# Fitting a minibinder to an Azospirillum helix-turn-helix regulator

The surface covered by this binder is a mostly hydrophobic stretch of helix, rich in leucine and alanine, with acidic side chains along one edge and a neighbouring patch formed by an earlier part of the chain. It belongs to a helix-turn-helix transcriptional regulator from Azospirillum, and the sequence used here may be just one domain of that protein.

The target sequence: MSALTTRLRCRMDFLGLGVDETAVRVGVRYKVFSRYIAGTAKQNLHPDRFIRLCTVLAVTPDQAFGLAPMPGVDSDAPSDPDTCVSERIRASLSVLDASALRLAADLLESVAKGSVVQGVASHEVS

The starting binder, a 67-residue miniprotein: SMYDIKRIINALERIARREGLSLEELLIKYGAPEEDAREFVRAVKEGRPPISKNILSAVFRIAAANQ

A model of the two together, with the target as the first chain:
């Protein structure tokens, strides 16, 4: 179970969003989303679906990956009582998370190539 | 990984060219502090690891705005 999906589940609980309702809003089949959010999926969501998920949860991808605080999951300011908090944060967060870099690269390459960047391919949007 | 970092740099350069901006200007437009954007460009030229937390946040903002 990944730290990312654990954080996203916590955010969903904070917002009172169920798995089925969230899957509908993200536009992903229930079984696919359910396995993803449970942390048992072999594959990550497609990058555009991940961005949509962040929008549905009213967070940014950097908040999801722990690069910034996520309301209802993290504290805005670190009020750490020493090493215990620091070790827990370190185990849960990474400054240069390989998954975050990979997702960012996938998303930017899609934007750079221009495929459906501005929604000009109107018929495919349905 | 260094491969994914190179992909990010190349994509940023292509997006900046398309928007008529320097790489630094693109990152600033999407919320990178000016000092961080300047250091990013310098690190790329010097072959040092260039991706910081603030740069990655700006990268995600660029990606989200263009979906």
């Amino acid at each position: 179970m990944s730290a990312l999906t654990t954080r996203l589940r916590c955010r969903m609980d904070f917002l009172g969003l169920g798995v089925d309702e969230t899957a509908v809003r993200v536009g992903v089949r229930y079984k696919v989303f359910s396995r993803y959010i449970a942390g048992t999926a072999k594959q990550n969501l497609h990058p555009d679906r991940f961005i949509r998920l962040c929008t549905v949860l009213a967070v940014t991808p950097d908040q999801a990956f722990g690069l910034a605080p996520m309301p209802g999951v993290d504290s805005d300011a670190p009020s750490d009582p020493d090493t215990c908090v620091s070790e827990r944060i370190r185990a849960s967060l990474s400054v240069l998370d390989a998954s975050a870099l990979r997702l960012a690269a996938d998303l930017l390459e899609s934007v750079a190539k221009g495929s459906v960047v501005q929604g000009v391919a109107s018929h495919e949007v349905s | 990984s260094m491969y994914d970092i190179k992909r990010i740099i190349n994509a940023l350069e292509r997006i900046a060219r398309r928007e008529g901006l320097s790489l630094e200007e693109l990152l600033i437009k999407y919320g990178a502090p000016e000092e961080d954007a300047r250091e990013f460009v310098r690190a790329v030229k010097e072959g040092r690891p260039p991706i910081s937390k603030n740069i990655l946040s700006a990268v995600f903002r660029i990606a989200a705005a263009n979906q």

Every structure and effect below is computed, so each verdict reflects a prediction and not an assay.

The binder meets the target mainly through its first and fourth helices. Helix 1 runs along the target's helix from Leu101 to Ala112. Helix 4 touches that same helix and also reaches the patch around the target's Pro61, Asp62, Phe65 and Leu67. Each mutant is made from, and compared with, the best design so far, which we call the reference.

## The two contact helices

The Ala11Pro and Leu12Tyr double mutant, modelled with the target, is seemingly a far weaker binder. In the reference, Ala11 sits against the target's Leu108 and Glu109, and Leu12 also touches Leu108. The mutant cannot be placed on the target with confidence, so it has no new contacts to read. Proline lacks the backbone NH that a helix needs for hydrogen bonding, and tyrosine is bulkier and more polar than leucine. Either could disturb this part of helix 1, and the pair does not tell us which matters more.

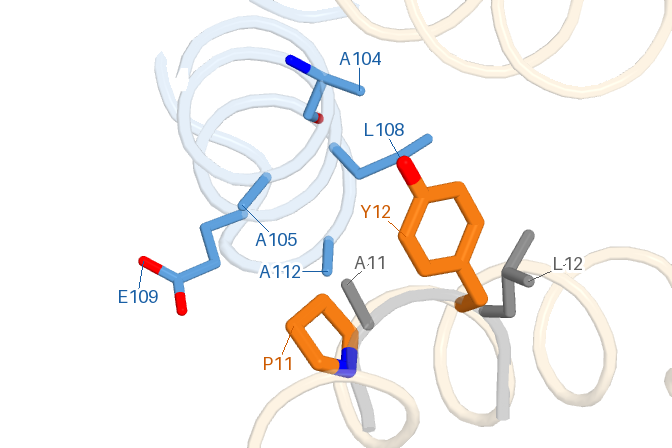
Ala11Pro and Leu12Tyr laid onto the reference pose, with old side chains in gray, new ones in orange, and target residues including Leu108 and Glu109 in blue. Here and below, any dashes link polar atoms that lie close in one sampled model; some don't hold up in repeat predictions, and the text doesn't count them.

Phe60Ile appears to improve predicted binding. In helix 4, the original phenylalanine spreads across the target's Pro61, Phe65, Ala100, Leu103, Ala104 and Leu107. Isoleucine keeps Pro61, Phe65 and Ala104, gives up the others and picks up Asp62. Nearby, the binder's Leu56 leaves target Leu101, and its Ser57 loses a hydrogen bond to Asp62. The gain therefore comes with less contact. One reading is that a compact hydrophobic side chain lets the helix settle more comfortably than a large ring does. This mutant becomes the reference.

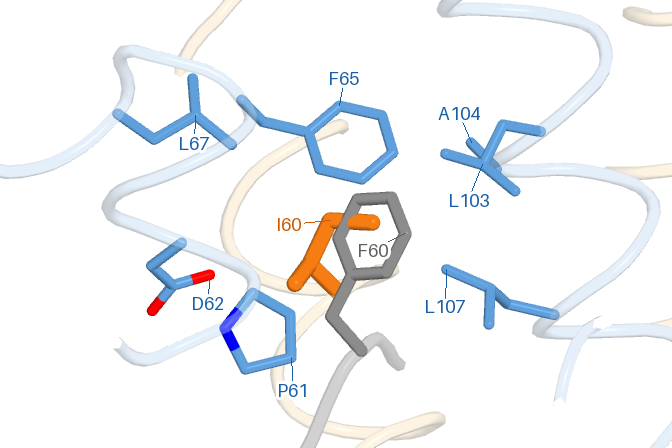
Phe60Ile among the target's Pro61, Asp62, Phe65, Leu103, Ala104 and Leu107.

Introducing Arg7Lys into the binder lowers its predicted affinity. Arg7, in helix 1, lies against the target's Ala105 and Glu109 and forms salt bridges with Asp106 and Glu109. Lysine preserves all of this, although the binder's Ala11 loses touch with Glu109. The contacts explain little here, but arginine's broad guanidinium group may engage neighbouring carboxylates better than lysine's single amine. Arg7 stays.

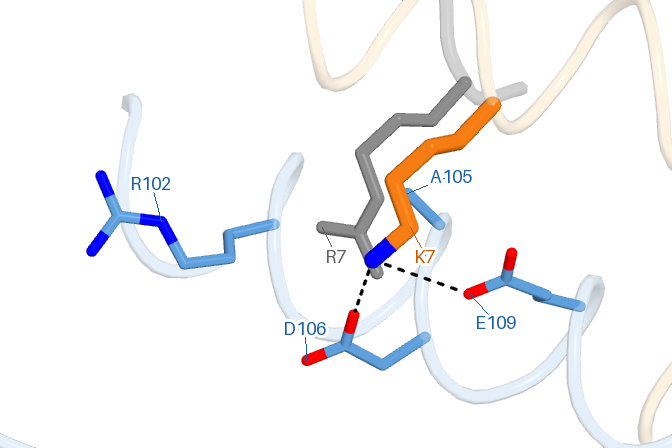
Arg7Lys beside the target's Ala105, Asp106 and Glu109.

Expected affinity after Ile8Glu and Lys53Asp together is sharply reduced. In the reference, Ile8 rests on the target's Ala105, while Lys53, in helix 4, lies against target Leu67. No reliable arrangement of the complex emerges for the mutant. Both substitutions bring a carboxylate to a nonpolar contact, where it could be costly to strip away its water, and aspartate also lacks lysine's long hydrocarbon stem. The loss cannot be assigned to either one alone.

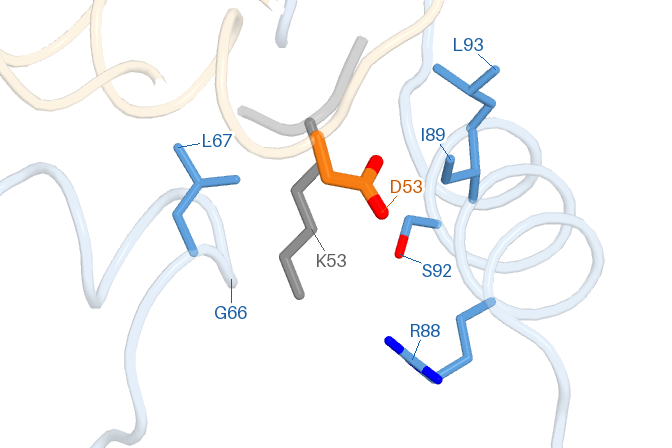
Lys53Asp laid onto the reference pose, near the target's Gly66, Leu67, Arg88 and Ile89.

## The far end of helix 4 and the start of helix 1

Against the reference, Ala64Met likely wins on binding in the model. Alanine at this position, late in helix 4, touches only the target's Pro61. Methionine holds that contact and extends to the target's Ile51, which suggests that its long, flexible, nonpolar side chain covers surface that alanine cannot reach.

The rest of the interface adjusts too. The binder's own Ile51, in a loop, gains contact with target Leu101, while the binder's Ile15, Ser57 and Ile60 lose their contacts with Val111, Leu67 and Asp62, respectively. Met64 joins Ile60 in the reference.

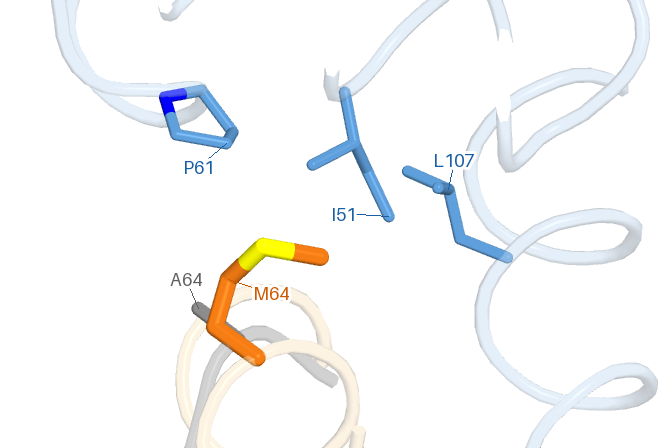
Ala64Met with the target's Ile51, Pro61 and Leu107.

The Tyr3Glu variant is predicted to be a weaker binder. Position 3 lies near the start of helix 1, and neither tyrosine nor glutamate makes a lasting contact with the target there. The contacts offer no explanation for the drop, and the reference keeps its tyrosine.

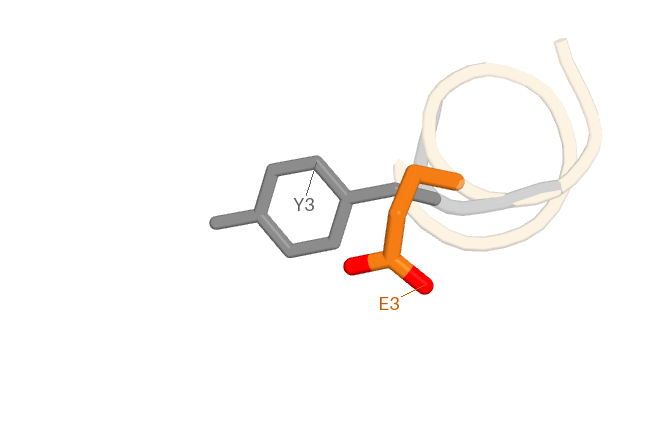
Tyr3Glu, with no target residue near enough to be shown.

Arg61Tyr appears to impair modelled binding severely. The binder's Arg61, in helix 4, only grazes the target's Asp62. Tyrosine lies against that aspartate and hydrogen-bonds to it, while the binder's Ala63 loses contact with target Leu108. A new hydrogen bond is thus no guarantee of a better design. Removing a positive charge near Asp62 may be costly, or the ring may nudge the helix out of its preferred position. Arg61 is retained.

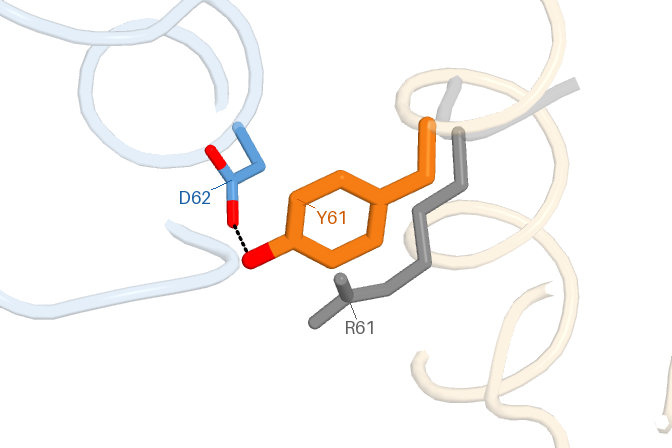
Arg61Tyr next to the target's Asp62.

Introducing Asp4Ala and Pro50Lys together raises the binder's predicted affinity. Ala4 touches the target's Leu101 and Arg102, just as Asp4 does. Position 50, in the loop before helix 4, has no persistent target contact as either proline or lysine. Alanine favors helices and may suit the neighbouring leucine better than a carboxylate, while replacing proline could relax the loop. These remain guesses, since the contacts are unchanged and neither substitution is tested alone. Both are carried into the reference.

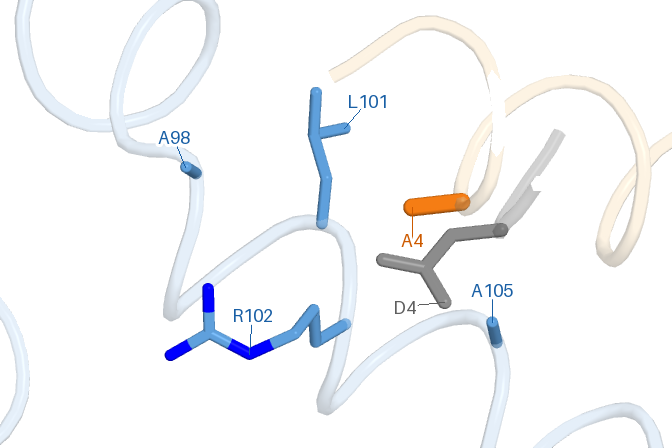
Asp4Ala facing the target's Ala98, Leu101, Arg102 and Ala105.

## Facing the target's Asp106, Leu108 and Glu109

Computed affinity after Arg7Ile and Val59Ile is greatly reduced. The reference has Arg7 paired with the target's Asp106 and Glu109, and Val59, in helix 4, resting on target Leu108. With both positions changed, the prediction settles on no trustworthy binding mode. Isoleucine cannot form the salt bridges at position 7, and it adds bulk at position 59, but this mutant cannot separate the two effects.

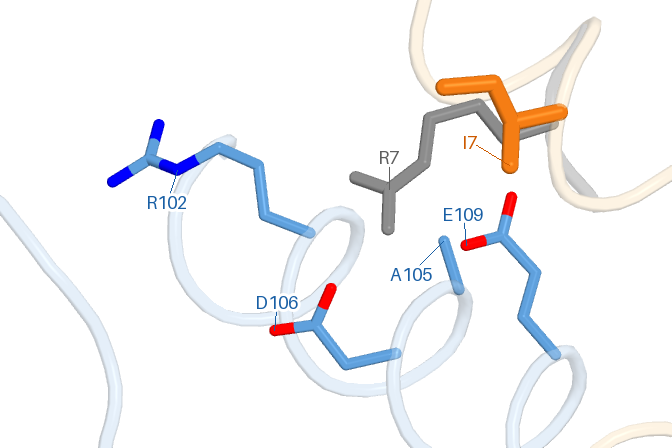
Arg7Ile laid onto the reference pose, opposite the target's Arg102, Ala105, Asp106 and Glu109.

Against the reference, Arg7Ile alone is predicted to lose by a wide margin. Isoleucine still touches the target's Ala105 and Glu109, but the salt bridges to Asp106 and Glu109 are gone. The binder's Ile8 also loses target Ala104, and Ala11 loses Glu109. This substitution is enough to cause a large drop, which leaves the effect of Val59Ile unknown. Together with the milder loss for lysine, it suggests that position 7 needs a positive charge and is best served by arginine. Neither Ile7 mutant is kept.

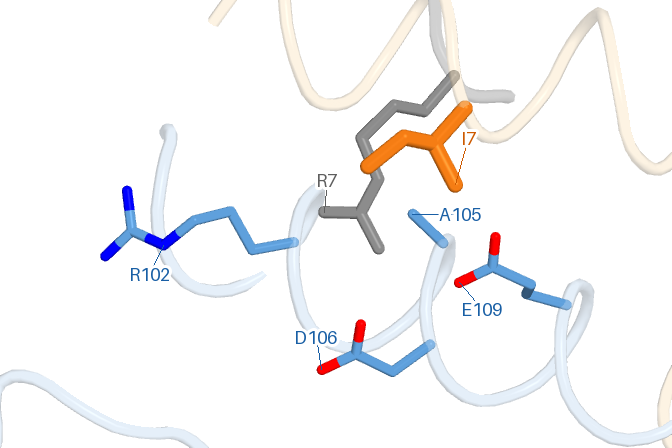
Arg7Ile by itself, with the target's Ala105, Asp106 and Glu109.

## Helix 1, helix 3 and the loop before helix 4

The Arg48Lys variant, modelled in complex with the target, is seemingly no different as a binder. Neither side chain keeps up a contact with the target from this loop position, and the charge is preserved. The same exchange is costly at position 7, so how conservative it is seems to depend on what the arginine is doing. The reference stands.

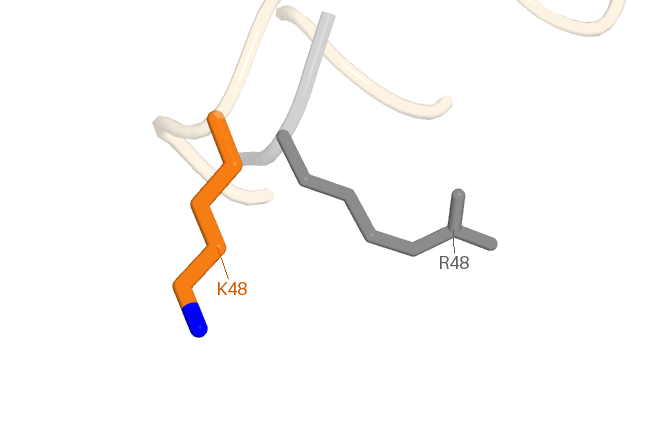
Arg48Lys, with no target residue close enough to draw.

Arg17Lys and Val44Ile together appear to have little effect on predicted binding. Position 17 is in helix 1 and position 44 is in helix 3, and neither engages the target consistently before or after the change. Both substitutions keep the character of the original side chain, which fits the neutral result. The pair is not adopted.

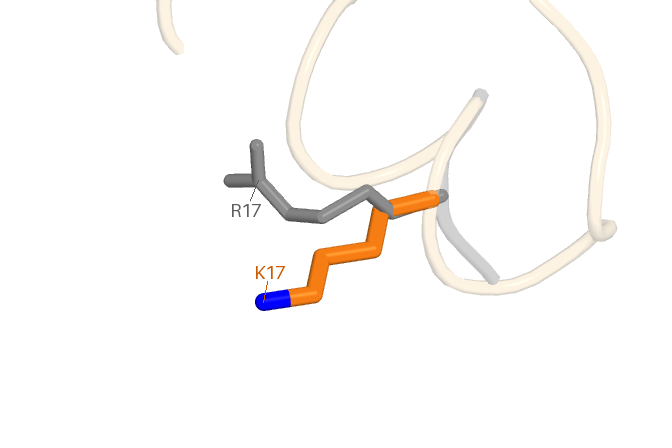
Arg17Lys, shown with no target residue in range.

Introducing Lys6Ser leaves the expected affinity about the same. Although it is next to Arg7 in sequence, neither lysine nor serine at position 6 has a stable partner on the target. A helix turns about 100 degrees per residue, so adjacent side chains can have very different jobs, and this charge seems dispensable. Lys6 remains in the reference.

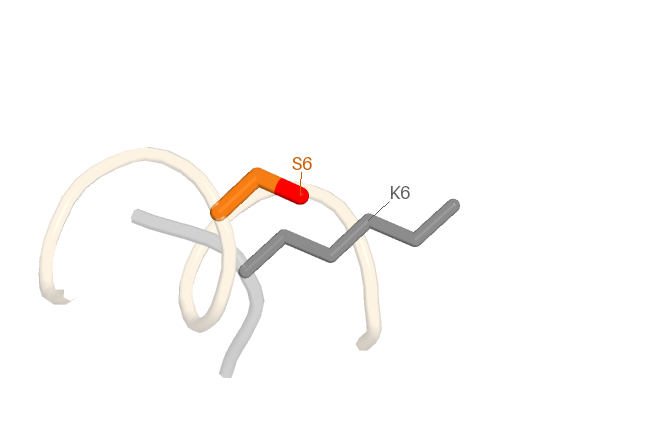
Lys6Ser, with no target residue nearby to display.

Predicted affinity after Tyr3Glu, now made in the reference that carries Ala4 and Lys50, is essentially unchanged. Once again, neither side chain holds a contact with the target. The earlier loss may have depended on the background, where Glu3 sat beside the acidic Asp4, or it may reflect variability in the predictions. Glutamate helps in neither setting, and Tyr3 stays.

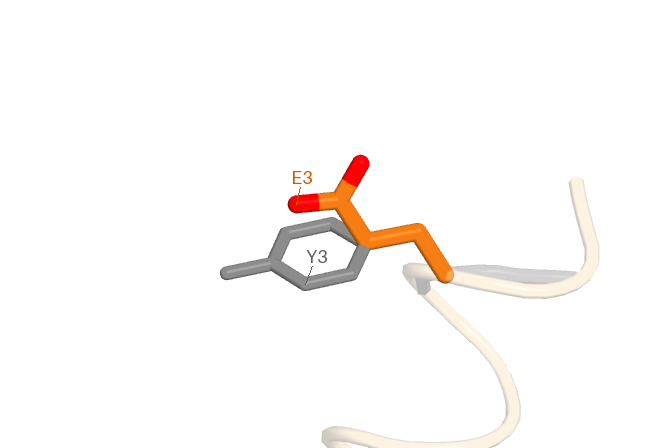
Tyr3Glu in the Ala4 and Lys50 background, with no target residue close enough to appear.

## Along the hydrophobic face

Against the reference, Ser57Asn with Ile60Phe likely loses heavily on modelled binding. In the reference, Ser57 just brushes the target's Leu67, and Ile60 sits on target Phe65 and Ala104. The mutant yields no dependable placement on the target. Restoring phenylalanine reverses an earlier gain, and the ring may be harder to accommodate with Met64 one helical turn away. However, asparagine is larger than serine and less comfortable in a helix, so it could contribute too. Both substitutions are dropped.

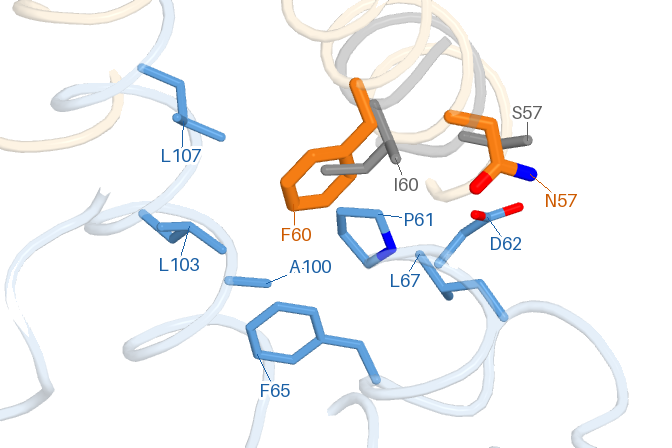
Ser57Asn and Ile60Phe laid onto the reference pose, by the target's Pro61, Asp62, Phe65, Leu67 and Leu107.

The Ala4Ser variant is seemingly neither stronger nor weaker in the modelled complex. Alanine touches the target's Leu101 and Arg102, whereas serine retains only Leu101. A small polar side chain is evidently tolerated here, and the Arg102 contact appears to matter little. The reference keeps Ala4.

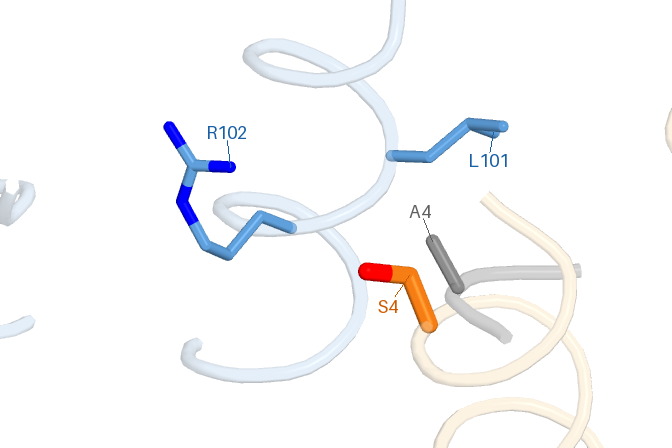
Ala4Ser beside the target's Leu101 and Arg102.

Val59Ser appears to leave predicted binding about where it is. Valine rests on the target's Leu108, which serine hardly reaches. Meanwhile, the binder's Ile8 gains contacts with Leu101 and Leu108, and Ile15 loses Leu108. That rearrangement may compensate for the smaller side chain, since Leu108 stays covered. With no advantage to serine, Val59 is kept.

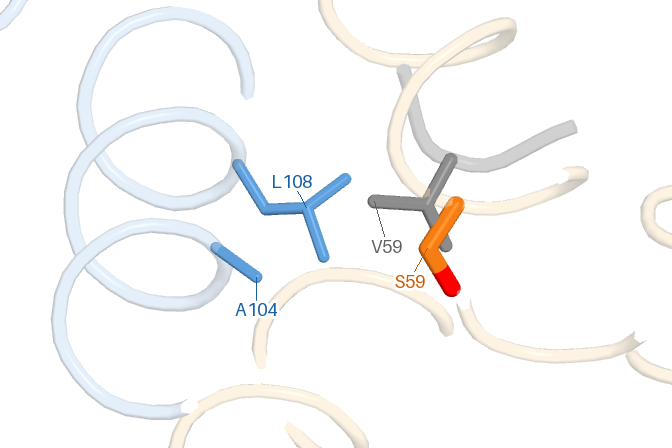
Val59Ser near the target's Ala104 and Leu108.

## What this surface wants

The best design overall carries Asp4Ala, Pro50Lys, Phe60Ile and Ala64Met. It is predicted to bind far better than the starting design, and its modelled interface is a confident one.

Its sequence: SMYAIKRIINALERIARREGLSLEELLIKYGAPEEDAREFVRAVKEGRPKISKNILSAVIRIAMANQ

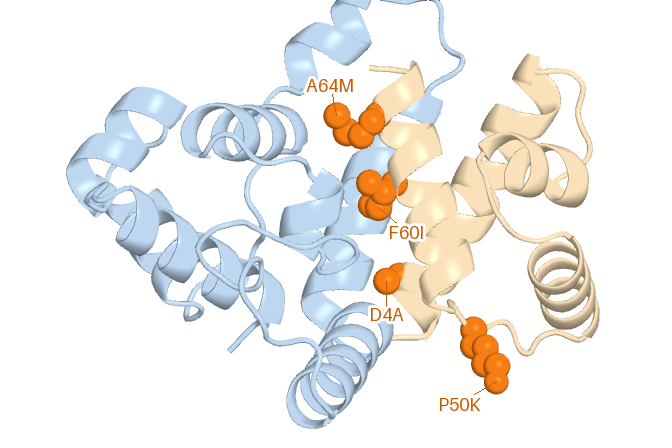
The whole final complex, with the target in pale blue, the binder in pale orange, and side chains that differ from the start as orange spheres.

The predictions favor a nonpolar face with well-placed positive charge at its edge. On helix 1, that means arginine at position 7, reaching the target's Asp106 and Glu109. The binder's Ile8, Ala11, Leu12 and Ile15 cover the target's helix from Ala104 to Ala112, and Arg18 hydrogen-bonds to the backbone of Val111, though none of these is tested individually. At position 4, alanine and serine do about equally well.

On helix 4, the predictions favor a compact hydrophobic residue at position 60, against the target's Phe65 and Ala104, and a longer, flexible one at position 64, reaching its Ile51 and Pro61. Arginine is preferred to tyrosine at position 61, near the target's Asp62, while position 59 accepts valine or serine.

They argue against losing the charge at position 7 and against the aromatic rings tried at positions 60 and 61. Proline within helix 1, extra bulk at position 12 and carboxylates at positions 8 and 53 also look risky, though that evidence comes only from double mutants. Throughout, the modelled fit and chemistry of a side chain are a better guide than how much of the target it touches.